Reshaping an antibody against FAD synthase

Our starting design is an antibody Fv set against FAD synthase from Korarchaeum cryptofilum, with residues numbered sequentially along each chain. The structures and binding effects we discuss all come from a prediction model, and none from the bench.

The target: MLEMGRRVMVAGTFDIIHEGHIKMLWSAKSLAGDDGELVVVVARDENVRKYKKREPILEESIRAYIVKNLKPVDRVVLGERDPIESVLKLRPDVIALGYDQWADENWLREELLKRGLNVEIVRLPRFGDSSSSSIVRRVIKLFCSSE

The starting antibody: VH: QVQLQESGPGLVAPSQSLSITCTVSGFSRTSYGSNWVRQPPGKGLEWLGMIISEGLTAYNSALKSRLSISKDNSKSQVFLKMNSLHTDDTARYYCARAKSFTIIYWGQGTTVTVSS VL: DIVLTQSPASLSASVGETVTITCRASGNIYNNLAWYQQKQGKSPQLLVYYASKLADGVPSRFSGSGSGTQYSLKINSLQPDDFGSYYCQHRYDYFTFGGGTKLEIK

A model of the two together, with the target as the first chain:
Amino acid sequence: MLEMGRRVMVAGTFDIIHEGHIKMLWSAKSLAGDDGELVVVVARDENVRKYKKREPILEESIRAYIVKNLKPVDRVVLGERDPIESVLKLRPDVIALGYDQWADENWLREELLKRGLNVEIVRLPRFGDSSSSSIVRRVIKLFCSSE
Amino acid sequence: QVQLQESGPGLVAPSQSLSITCTVSGFSRTSYGSNWVRQPPGKGLEWLGMIISEGLTAYNSALKSRLSISKDNSKSQVFLKMNSLHTDDTARYYCARAKSFTIIYWGQGTTVTVSS
Amino acid sequence: DIVLTQSPASLSASVGETVTITCRASGNIYNNLAWYQQKQGKSPQLLVYYASKLADGVPSRFSGSGSGTQYSLKINSLQPDDFGSYYCQHRYDYFTFGGGTKLEIK
Repeated sequence: MLEMGRRVMVAGTFDIIHEGHIKMLWSAKSLAGDDGELVVVVARDENVRKYKKREPILEESIRAYIVKNLKPVDRVVLGERDPIESVLKLRPDVIALGYDQWADENWLREELLKRGLNVEIVRLPRFGDSSSSSIVRRVIKLFCSSE
Repeated sequence: QVQLQESGPGLVAPSQSLSITCTVSGFSRTSYGSNWVRQPPGKGLEWLGMIISEGLTAYNSALKSRLSISKDNSKSQVFLKMNSLHTDDTARYYCARAKSFTIIYWGQGTTVTVSS
Repeated sequence: DIVLTQSPASLSASVGETVTITCRASGNIYNNLAWYQQKQGKSPQLLVYYASKLADGVPSRFSGSGSGTQYSLKINSLQPDDFGSYYCQHRYDYFTFGGGTKLEIK
């Protein structure tokens, strides 16, 4: 028996949801297998401000609610202040990283091993060209021509 | 062990459609994506597309308008359909399965010749 | 789309030699690169994934290296069974293959 159902973790802001998010979440769900689960860690507003240096468009409870209701998602949690603590608390079998998400995969694996957690780290393929920022820029262009 | 068997038409006329079936045996729950790859005679490998659980597909951008990949989990089958065939579509067609998006398992391939 | 450029396109070498095949990507692929071997008349087989990790059962005389846009496959002490074609593939966005390198016995 090679495997039982696996817990797959994805973390992110998930602000303005677009096609790329949906495809990414389905690809992450595929790593869980038939009996596994996809858990999405939604960044708290505090961490978005700290790491992205901007306000999120939607506050964390709204972002989490939207993600919770997406078909590939089995569970949503709000992130810990320290992202490593979210991983340690959740104890996933797989961490799925976005295609361009900043992370040294080898460093992350080694850091988690020091903490007693052996996790497979998979960088997901890129799906589409949509982004939250491009959507916002288009909204500004369409509705805020004299601002 | 995972085994993949392609079954296709052999000879097809130009402008017609190609349908190939891949039958998977020795099922593995960690195999997350079925891929199609082709190889024209004497040429290199060309990725055509993939399908993962819940029906997410991705296709080679140059061929996307002509390709459709689908599956029937109850029969352990994956299907490739390619429309509007050209003689340049003559190739050996492989189905392949990935683990964590790395292709590991390959079928033997089936040769499709597109000729008048 | 990311384009992979393999070099050389063909290579002649003797048993016991060491060879290096390169694969250059048109943009950063974050080590999402695999190497495949295809012997004449056979299906491809995985050698290396994530740029440098050997697949199960692959002899240690094979090694992958590189990062960013430049990657290499090194084969130490060539054996008769190593002759054939080699392909790199990225899985960054689409699963594009390099053009291939044919390794022939000298």

Heavy-chain Phe101 lies among the target's Ser27, Leu31, Leu124 and Pro125, while heavy-chain CDR2 covers the helix bearing Lys23, Trp26 and Ser30. Light-chain CDR3 follows the target from Arg123 to Arg126. Each mutant is made from the best design so far, which we call the parent.

Mutant 1. With light-chain p.Lys53Arg in place, the target is predicted to be engaged about as well as by the parent. Both side chains put a positive charge near the target's Arg109, so this CDR2 position presumably feels much the same repulsion. The parent stays.

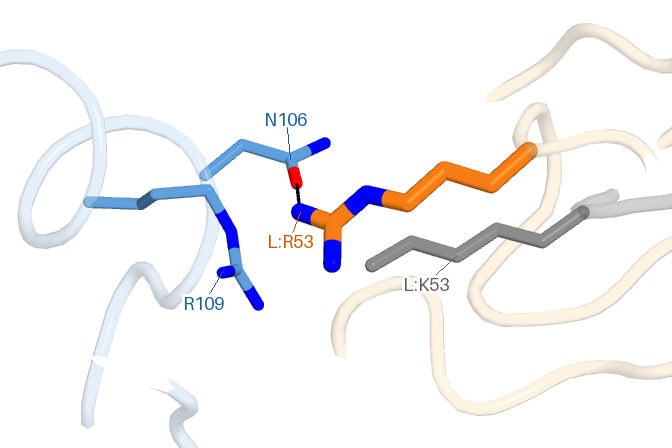
Light-chain p.Lys53Arg and the target's Asn106 and Arg109, with the old side chain gray, the new one orange and target residues blue. The close-ups each come from a single predicted structure, whose polar contacts are dashed; the discussion ignores those that don't recur across predictions.

Mutant 2. Heavy-chain p.Arg29Pro/p.Ser31Gly/p.Ser100Asp improves predicted binding. In CDR3, position 100 trades a hydrogen bond to the target's Glu120 for a salt bridge to Arg6, and now meets Leu31 as well as Val122. In CDR1, Gly31 gains a backbone hydrogen bond with the target's Ser30, while Pro29 gives up arginine's faint contacts. The new bonds plausibly outweigh a lost one between light-chain Tyr92 and the target's Arg126, though we cannot divide the credit. This becomes the parent.

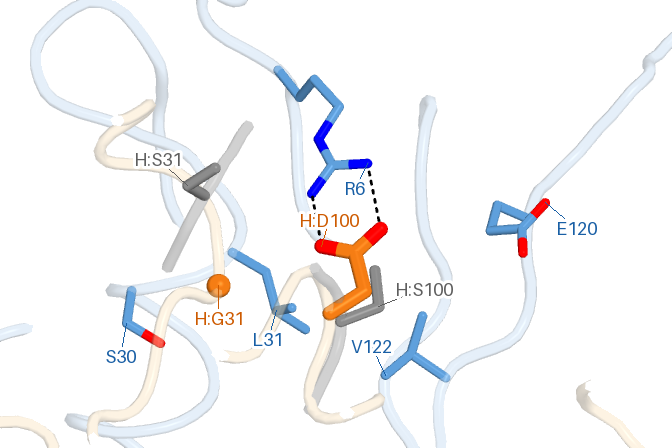
Heavy-chain p.Ser31Gly/p.Ser100Asp with the target's Arg6, Ser30, Leu31, Glu120 and Val122.

Mutant 3. Heavy-chain p.Ser28Thr/p.Asp100Gln with light-chain p.Tyr94Phe makes predicted binding much weaker. Neutral Gln100 hydrogen-bonds to the target's Glu120 but forfeits the Arg6 salt bridge, a likely cost. Thr28 only brushes the target's Leu2, and Phe94 settles against its Phe127. We keep the parent.

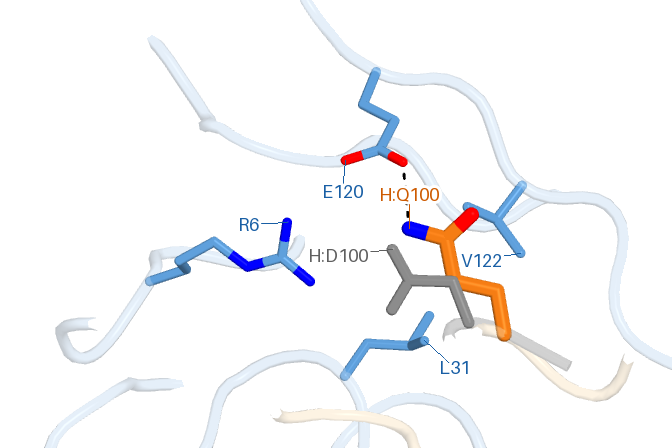
Heavy-chain p.Asp100Gln with the target's Arg6, Leu31, Glu120 and Val122.

Mutant 4. If we introduce heavy-chain p.Phe101Leu, we see far looser binding in the model. Leucine still reaches the target's Leu31 and Pro125 but loses Ser27, and heavy-chain Thr30 and Gly31 lose their hydrogen bonds to the target. Hydrophobicity alone seems insufficient: the broad ring may fill this space and steady the neighboring loop. Phenylalanine stays.

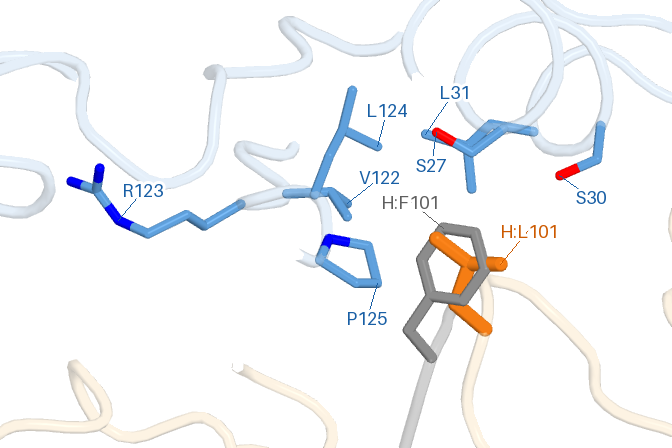
Heavy-chain p.Phe101Leu with the target's Ser27, Leu31, Leu124 and Pro125.

Mutant 5. With heavy-chain p.Gly31Ile/p.Phe101Glu and light-chain p.Tyr30Asp in place, predicted engagement is far worse than the parent's. The model cannot place this antibody reliably, so we have no new contacts to read. A carboxylate beside the target's nonpolar Leu31 and Pro125 is one suspect, and added bulk where Gly31 meets the target's helix is another. We discard it.

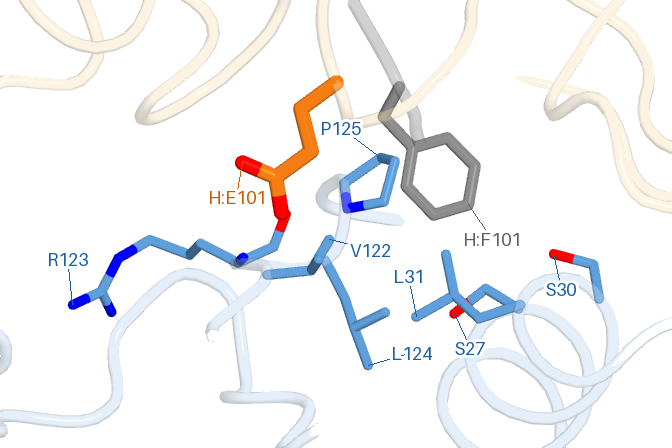
Heavy-chain p.Phe101Glu, laid onto the parent's pose, with the target's Ser27, Leu31, Leu124 and Pro125.

Mutant 6. Heavy-chain p.Pro29Gln/p.Leu56Tyr/p.Asp100Leu with light-chain p.Tyr50Asp sharply weakens predicted binding. Again no dependable pose emerges. Leu100 cannot form a salt bridge with the target's Arg6, and Tyr56 puts a larger side chain where leucine fitted against the helix and Phe127. Either could matter, and the parent stands.

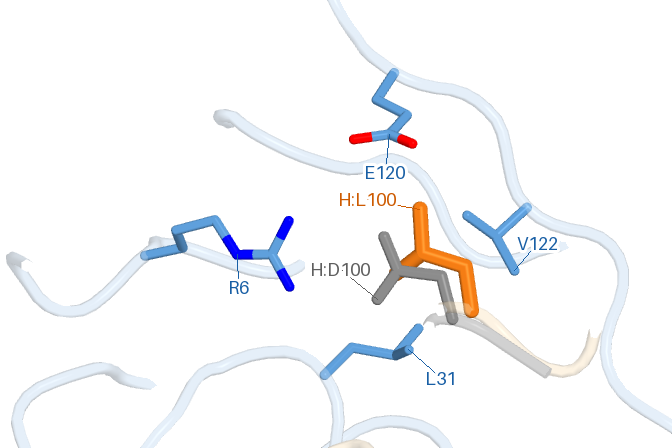
Heavy-chain p.Asp100Leu with the target's Arg6, Leu31, Glu120 and Val122.

Mutant 7. Heavy-chain p.Glu54Lys makes predicted binding weaker. Glutamate has no steady contact in this parent, whereas lysine lies against the target's Trp26, which heavy-chain Leu56 now leaves. Light-chain Tyr92 regains its backbone bond. These contacts do not explain the decline, though reversing the charge near the target's Lys23 might. Glutamate stays.

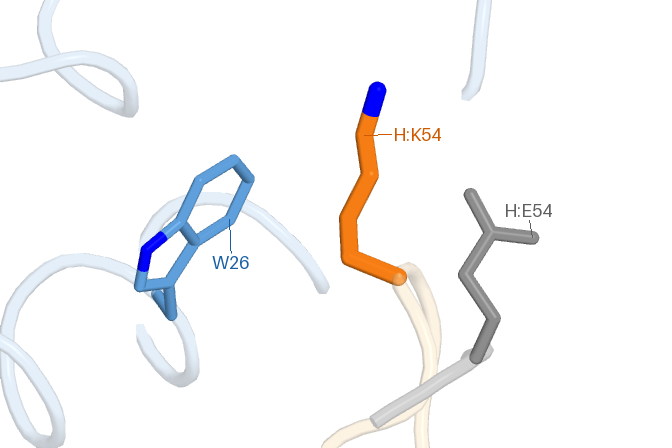
Heavy-chain p.Glu54Lys with the target's Trp26, the parent laid onto the mutant's pose.

Mutant 8. If we introduce heavy-chain p.Gly31Arg/p.Ile52Phe with light-chain p.Tyr50Gln, we expect looser binding. Arg31 forms a salt bridge with the target's Glu3, but sits near the positive Arg6 and loses glycine's backbone bond to Ser30. Phe52 adds contact with the target's Ser27, and Gln50 grazes its Ile121 and Val122. Meanwhile heavy-chain Thr30 loses its bond to Glu3, and heavy-chain Leu56 leaves Phe127. The larger residues may disrupt more than they add, and we keep the parent.

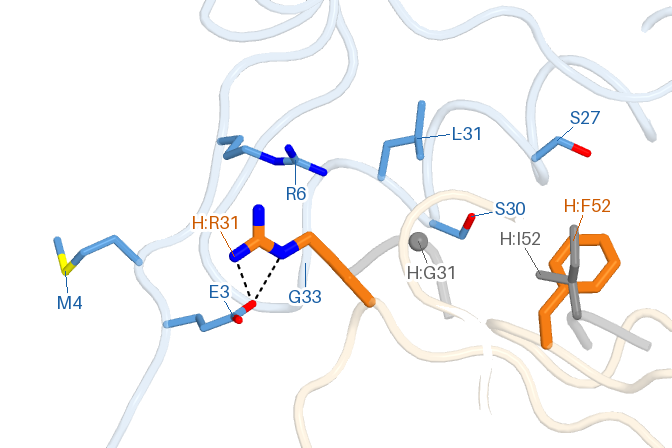
Heavy-chain p.Gly31Arg/p.Ile52Phe with the target's Glu3, Arg6, Ser27, Ser30 and Leu31.

Mutant 9. With heavy-chain p.Thr30Tyr/p.Ile52Thr and light-chain p.Asn32Trp/p.Tyr92Phe in place, the target is predicted to be engaged far worse than by the parent. The pose is too uncertain to interpret. In the parent, Thr30 bonds to the target's Glu3 and Asn32 rests against its Arg123, so large rings may crowd both sites. None of these mutations is retained.

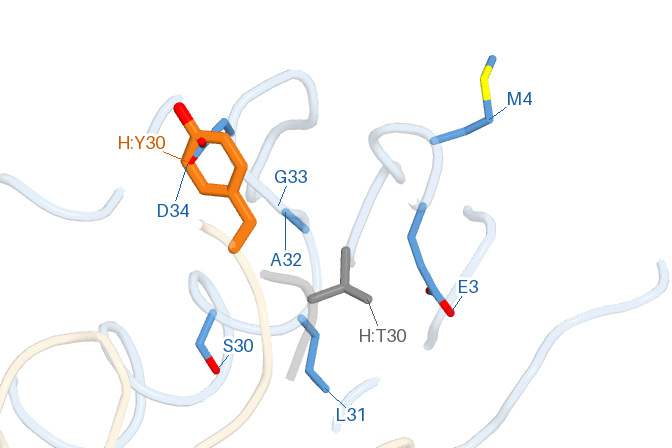
Heavy-chain p.Thr30Tyr, laid onto the parent's pose, with the target's Glu3, Met4, Leu31 and Gly33.

Mutant 10. Heavy-chain p.Ser53Gly with light-chain p.Tyr30Lys/p.Lys53Arg/p.Tyr92Leu improves predicted binding. Where tyrosine made only glancing contact, Leu92 nestles against the target's Tyr99 and Arg123 and forms the backbone bond with Arg126. Lys30 also lies along Arg123, while Gly53 just skims the target's Ser30. Arg53 reaches the target's Glu120 for a salt bridge, though it is also near Arg109. That mutation alone made little difference earlier, so any benefit probably depends on its surroundings. All four pass into the new parent.

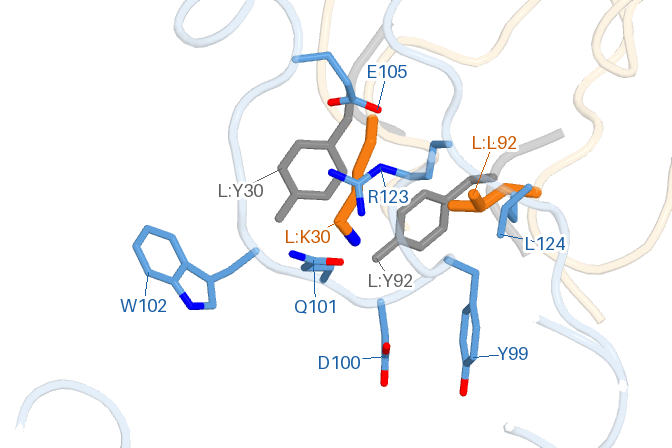
Light-chain p.Tyr30Lys/p.Tyr92Leu with the target's Tyr99, Trp102, Glu105 and Arg123.

Mutant 11. Heavy-chain p.Ser34Asp makes predicted binding stronger. Neither residue has steady contact with the target. Yet heavy-chain Phe27 now meets the target's Leu2 and Glu3, and heavy-chain Thr30 gains a hydrogen bond to the Glu3 backbone. We infer an indirect effect on how CDR1 sits, and this becomes the parent.

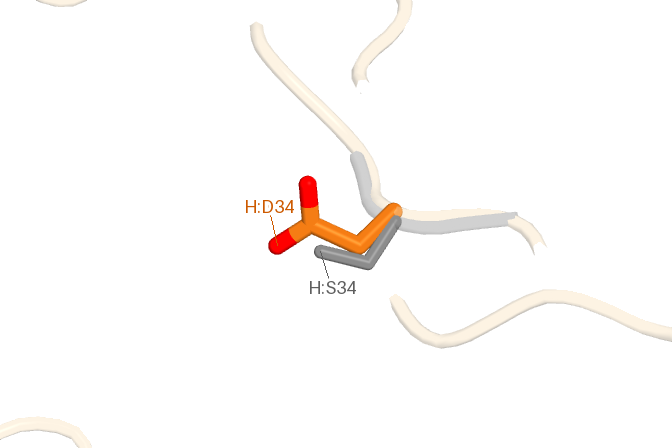
Heavy-chain p.Ser34Asp, with no target residue near enough to draw.

Mutant 12. If we introduce heavy-chain p.Gly53Leu/p.Leu56Tyr with light-chain p.Asp93Asn, we see much looser modelled binding. Leu53 gains contact with the target's Trp26, Lys29 and Ser30, while Tyr56 hydrogen-bonds to Trp26 but leaves Lys23 and Phe127. Asn93 loses aspartate's salt bridge to the target's Arg126, and heavy-chain Thr30 loses bonds to Glu3 and Met4. The extra helix contact apparently cannot pay for these losses. The parent stays.

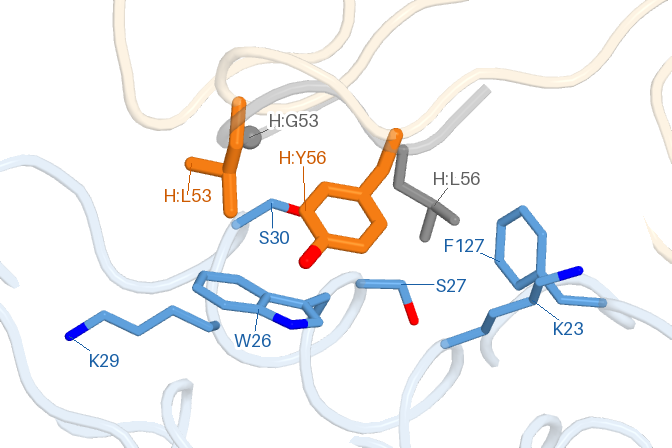
Heavy-chain p.Gly53Leu/p.Leu56Tyr with the target's Lys23, Trp26, Lys29, Ser30 and Phe127.

Mutant 13. With heavy-chain p.Leu56Gln/p.Phe101Tyr and light-chain p.Arg91Ile in place, predicted engagement is worse than the parent's. Gln56 and Tyr101 add hydrogen bonds to the target's backbone at Lys23 and Ser27 respectively, but Tyr101 leaves Leu124, and Ile91 loses arginine's bond to the Arg123 backbone. That loss, or the cost of burying polar groups, could be responsible. We keep the parent.

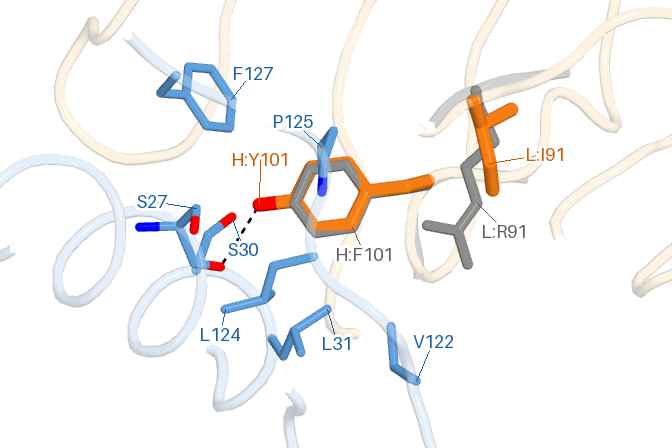
Heavy-chain p.Phe101Tyr and light-chain p.Arg91Ile with the target's Ser27, Leu31, Leu124 and Pro125.

Mutant 14. Heavy-chain p.Pro29Lys/p.Glu54Arg/p.Asp100Ile with light-chain p.Leu92Val greatly weakens predicted binding. With no trustworthy pose, we reason from the parent: Ile100 removes the charge that pairs with the target's Arg6, position 54 again turns positive, and the shorter Val92 may fall short of the target's Tyr99. We discard it.

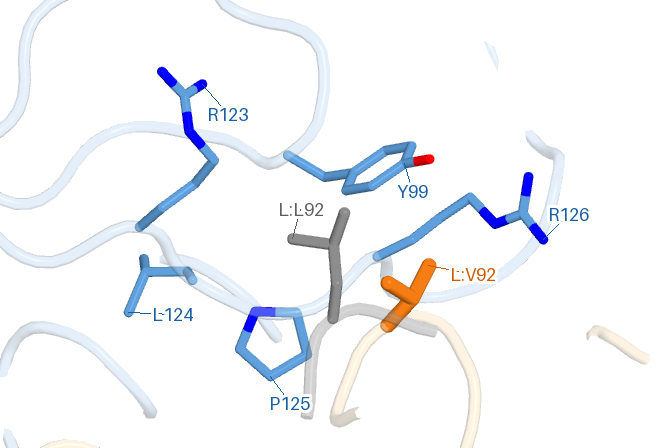
Light-chain p.Leu92Val with the target's Tyr99, Arg123 and Arg126.

Mutant 15. Heavy-chain p.Gly55Asp makes predicted binding weaker. Neither residue holds the target directly, but heavy-chain Thr30 loses its contacts with the target's Met4 and Arg6 and a bond to Glu3. Glycine may permit a CDR2 turn that helps position CDR1, and it stays.

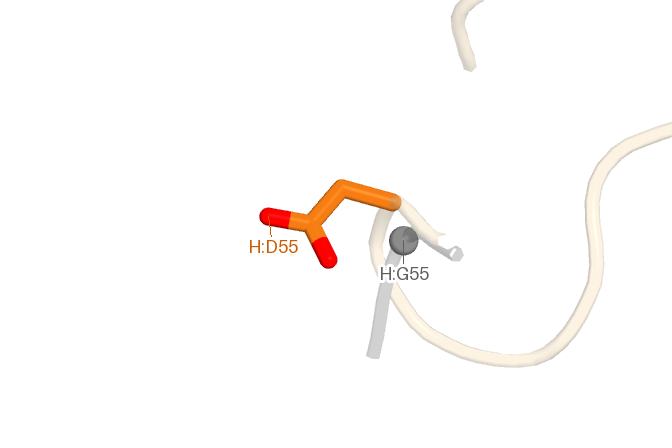
Heavy-chain p.Gly55Asp, with no target residue near enough to draw.

The best design is therefore mutant 11, with a confidently modelled interface and far better predicted binding than the start. It carries heavy-chain p.Arg29Pro/p.Ser31Gly/p.Ser34Asp/p.Ser53Gly/p.Ser100Asp and light-chain p.Tyr30Lys/p.Lys53Arg/p.Tyr92Leu.

Its sequence: VH: QVQLQESGPGLVAPSQSLSITCTVSGFSPTGYGDNWVRQPPGKGLEWLGMIIGEGLTAYNSALKSRLSISKDNSKSQVFLKMNSLHTDDTARYYCARAKDFTIIYWGQGTTVTVSS VL: DIVLTQSPASLSASVGETVTITCRASGNIKNNLAWYQQKQGKSPQLLVYYASRLADGVPSRFSGSGSGTQYSLKINSLQPDDFGSYYCQHRLDYFTFGGGTKLEIK

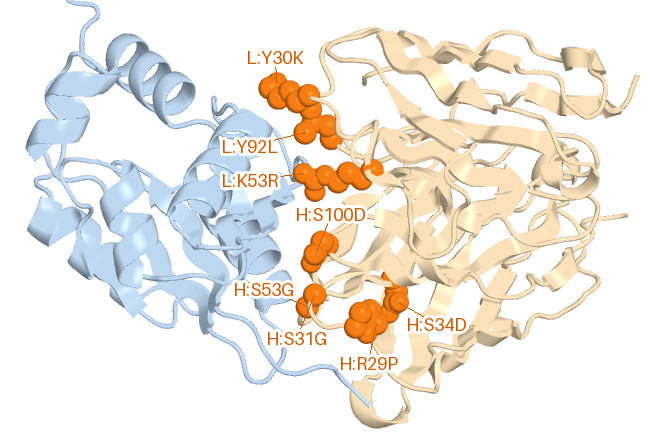
The final complex, target pale blue and antibody pale orange, with side chains that differ from the start as orange spheres.

So what does this target want? The predictions favor a nonpolar center, with heavy-chain Phe101 against the target's Leu31, Leu124 and Pro125, and heavy-chain Met50, Ile52 and Leu56 around its Phe127. At the edges they favor complementary charges: heavy-chain Asp100 for the target's Arg6, light-chain Asp93 for Arg126, and light-chain Arg53 for Glu120. Light-chain Arg91 and Leu92 hold the target's backbone at Arg123 and Arg126, while heavy-chain Phe27, Ser28 and Thr30 hold its N-terminus, apparently helped by heavy-chain Asp34.

In the heavy chain, the predictions argue against leucine at 101, lysine at 54 and aspartate at 55, each tested alone. From combined mutations, and so less firmly, they discourage neutralizing Asp100 or adding bulk at 30, 31, 53 and 56. A new contact seems of little help here when it costs an established one.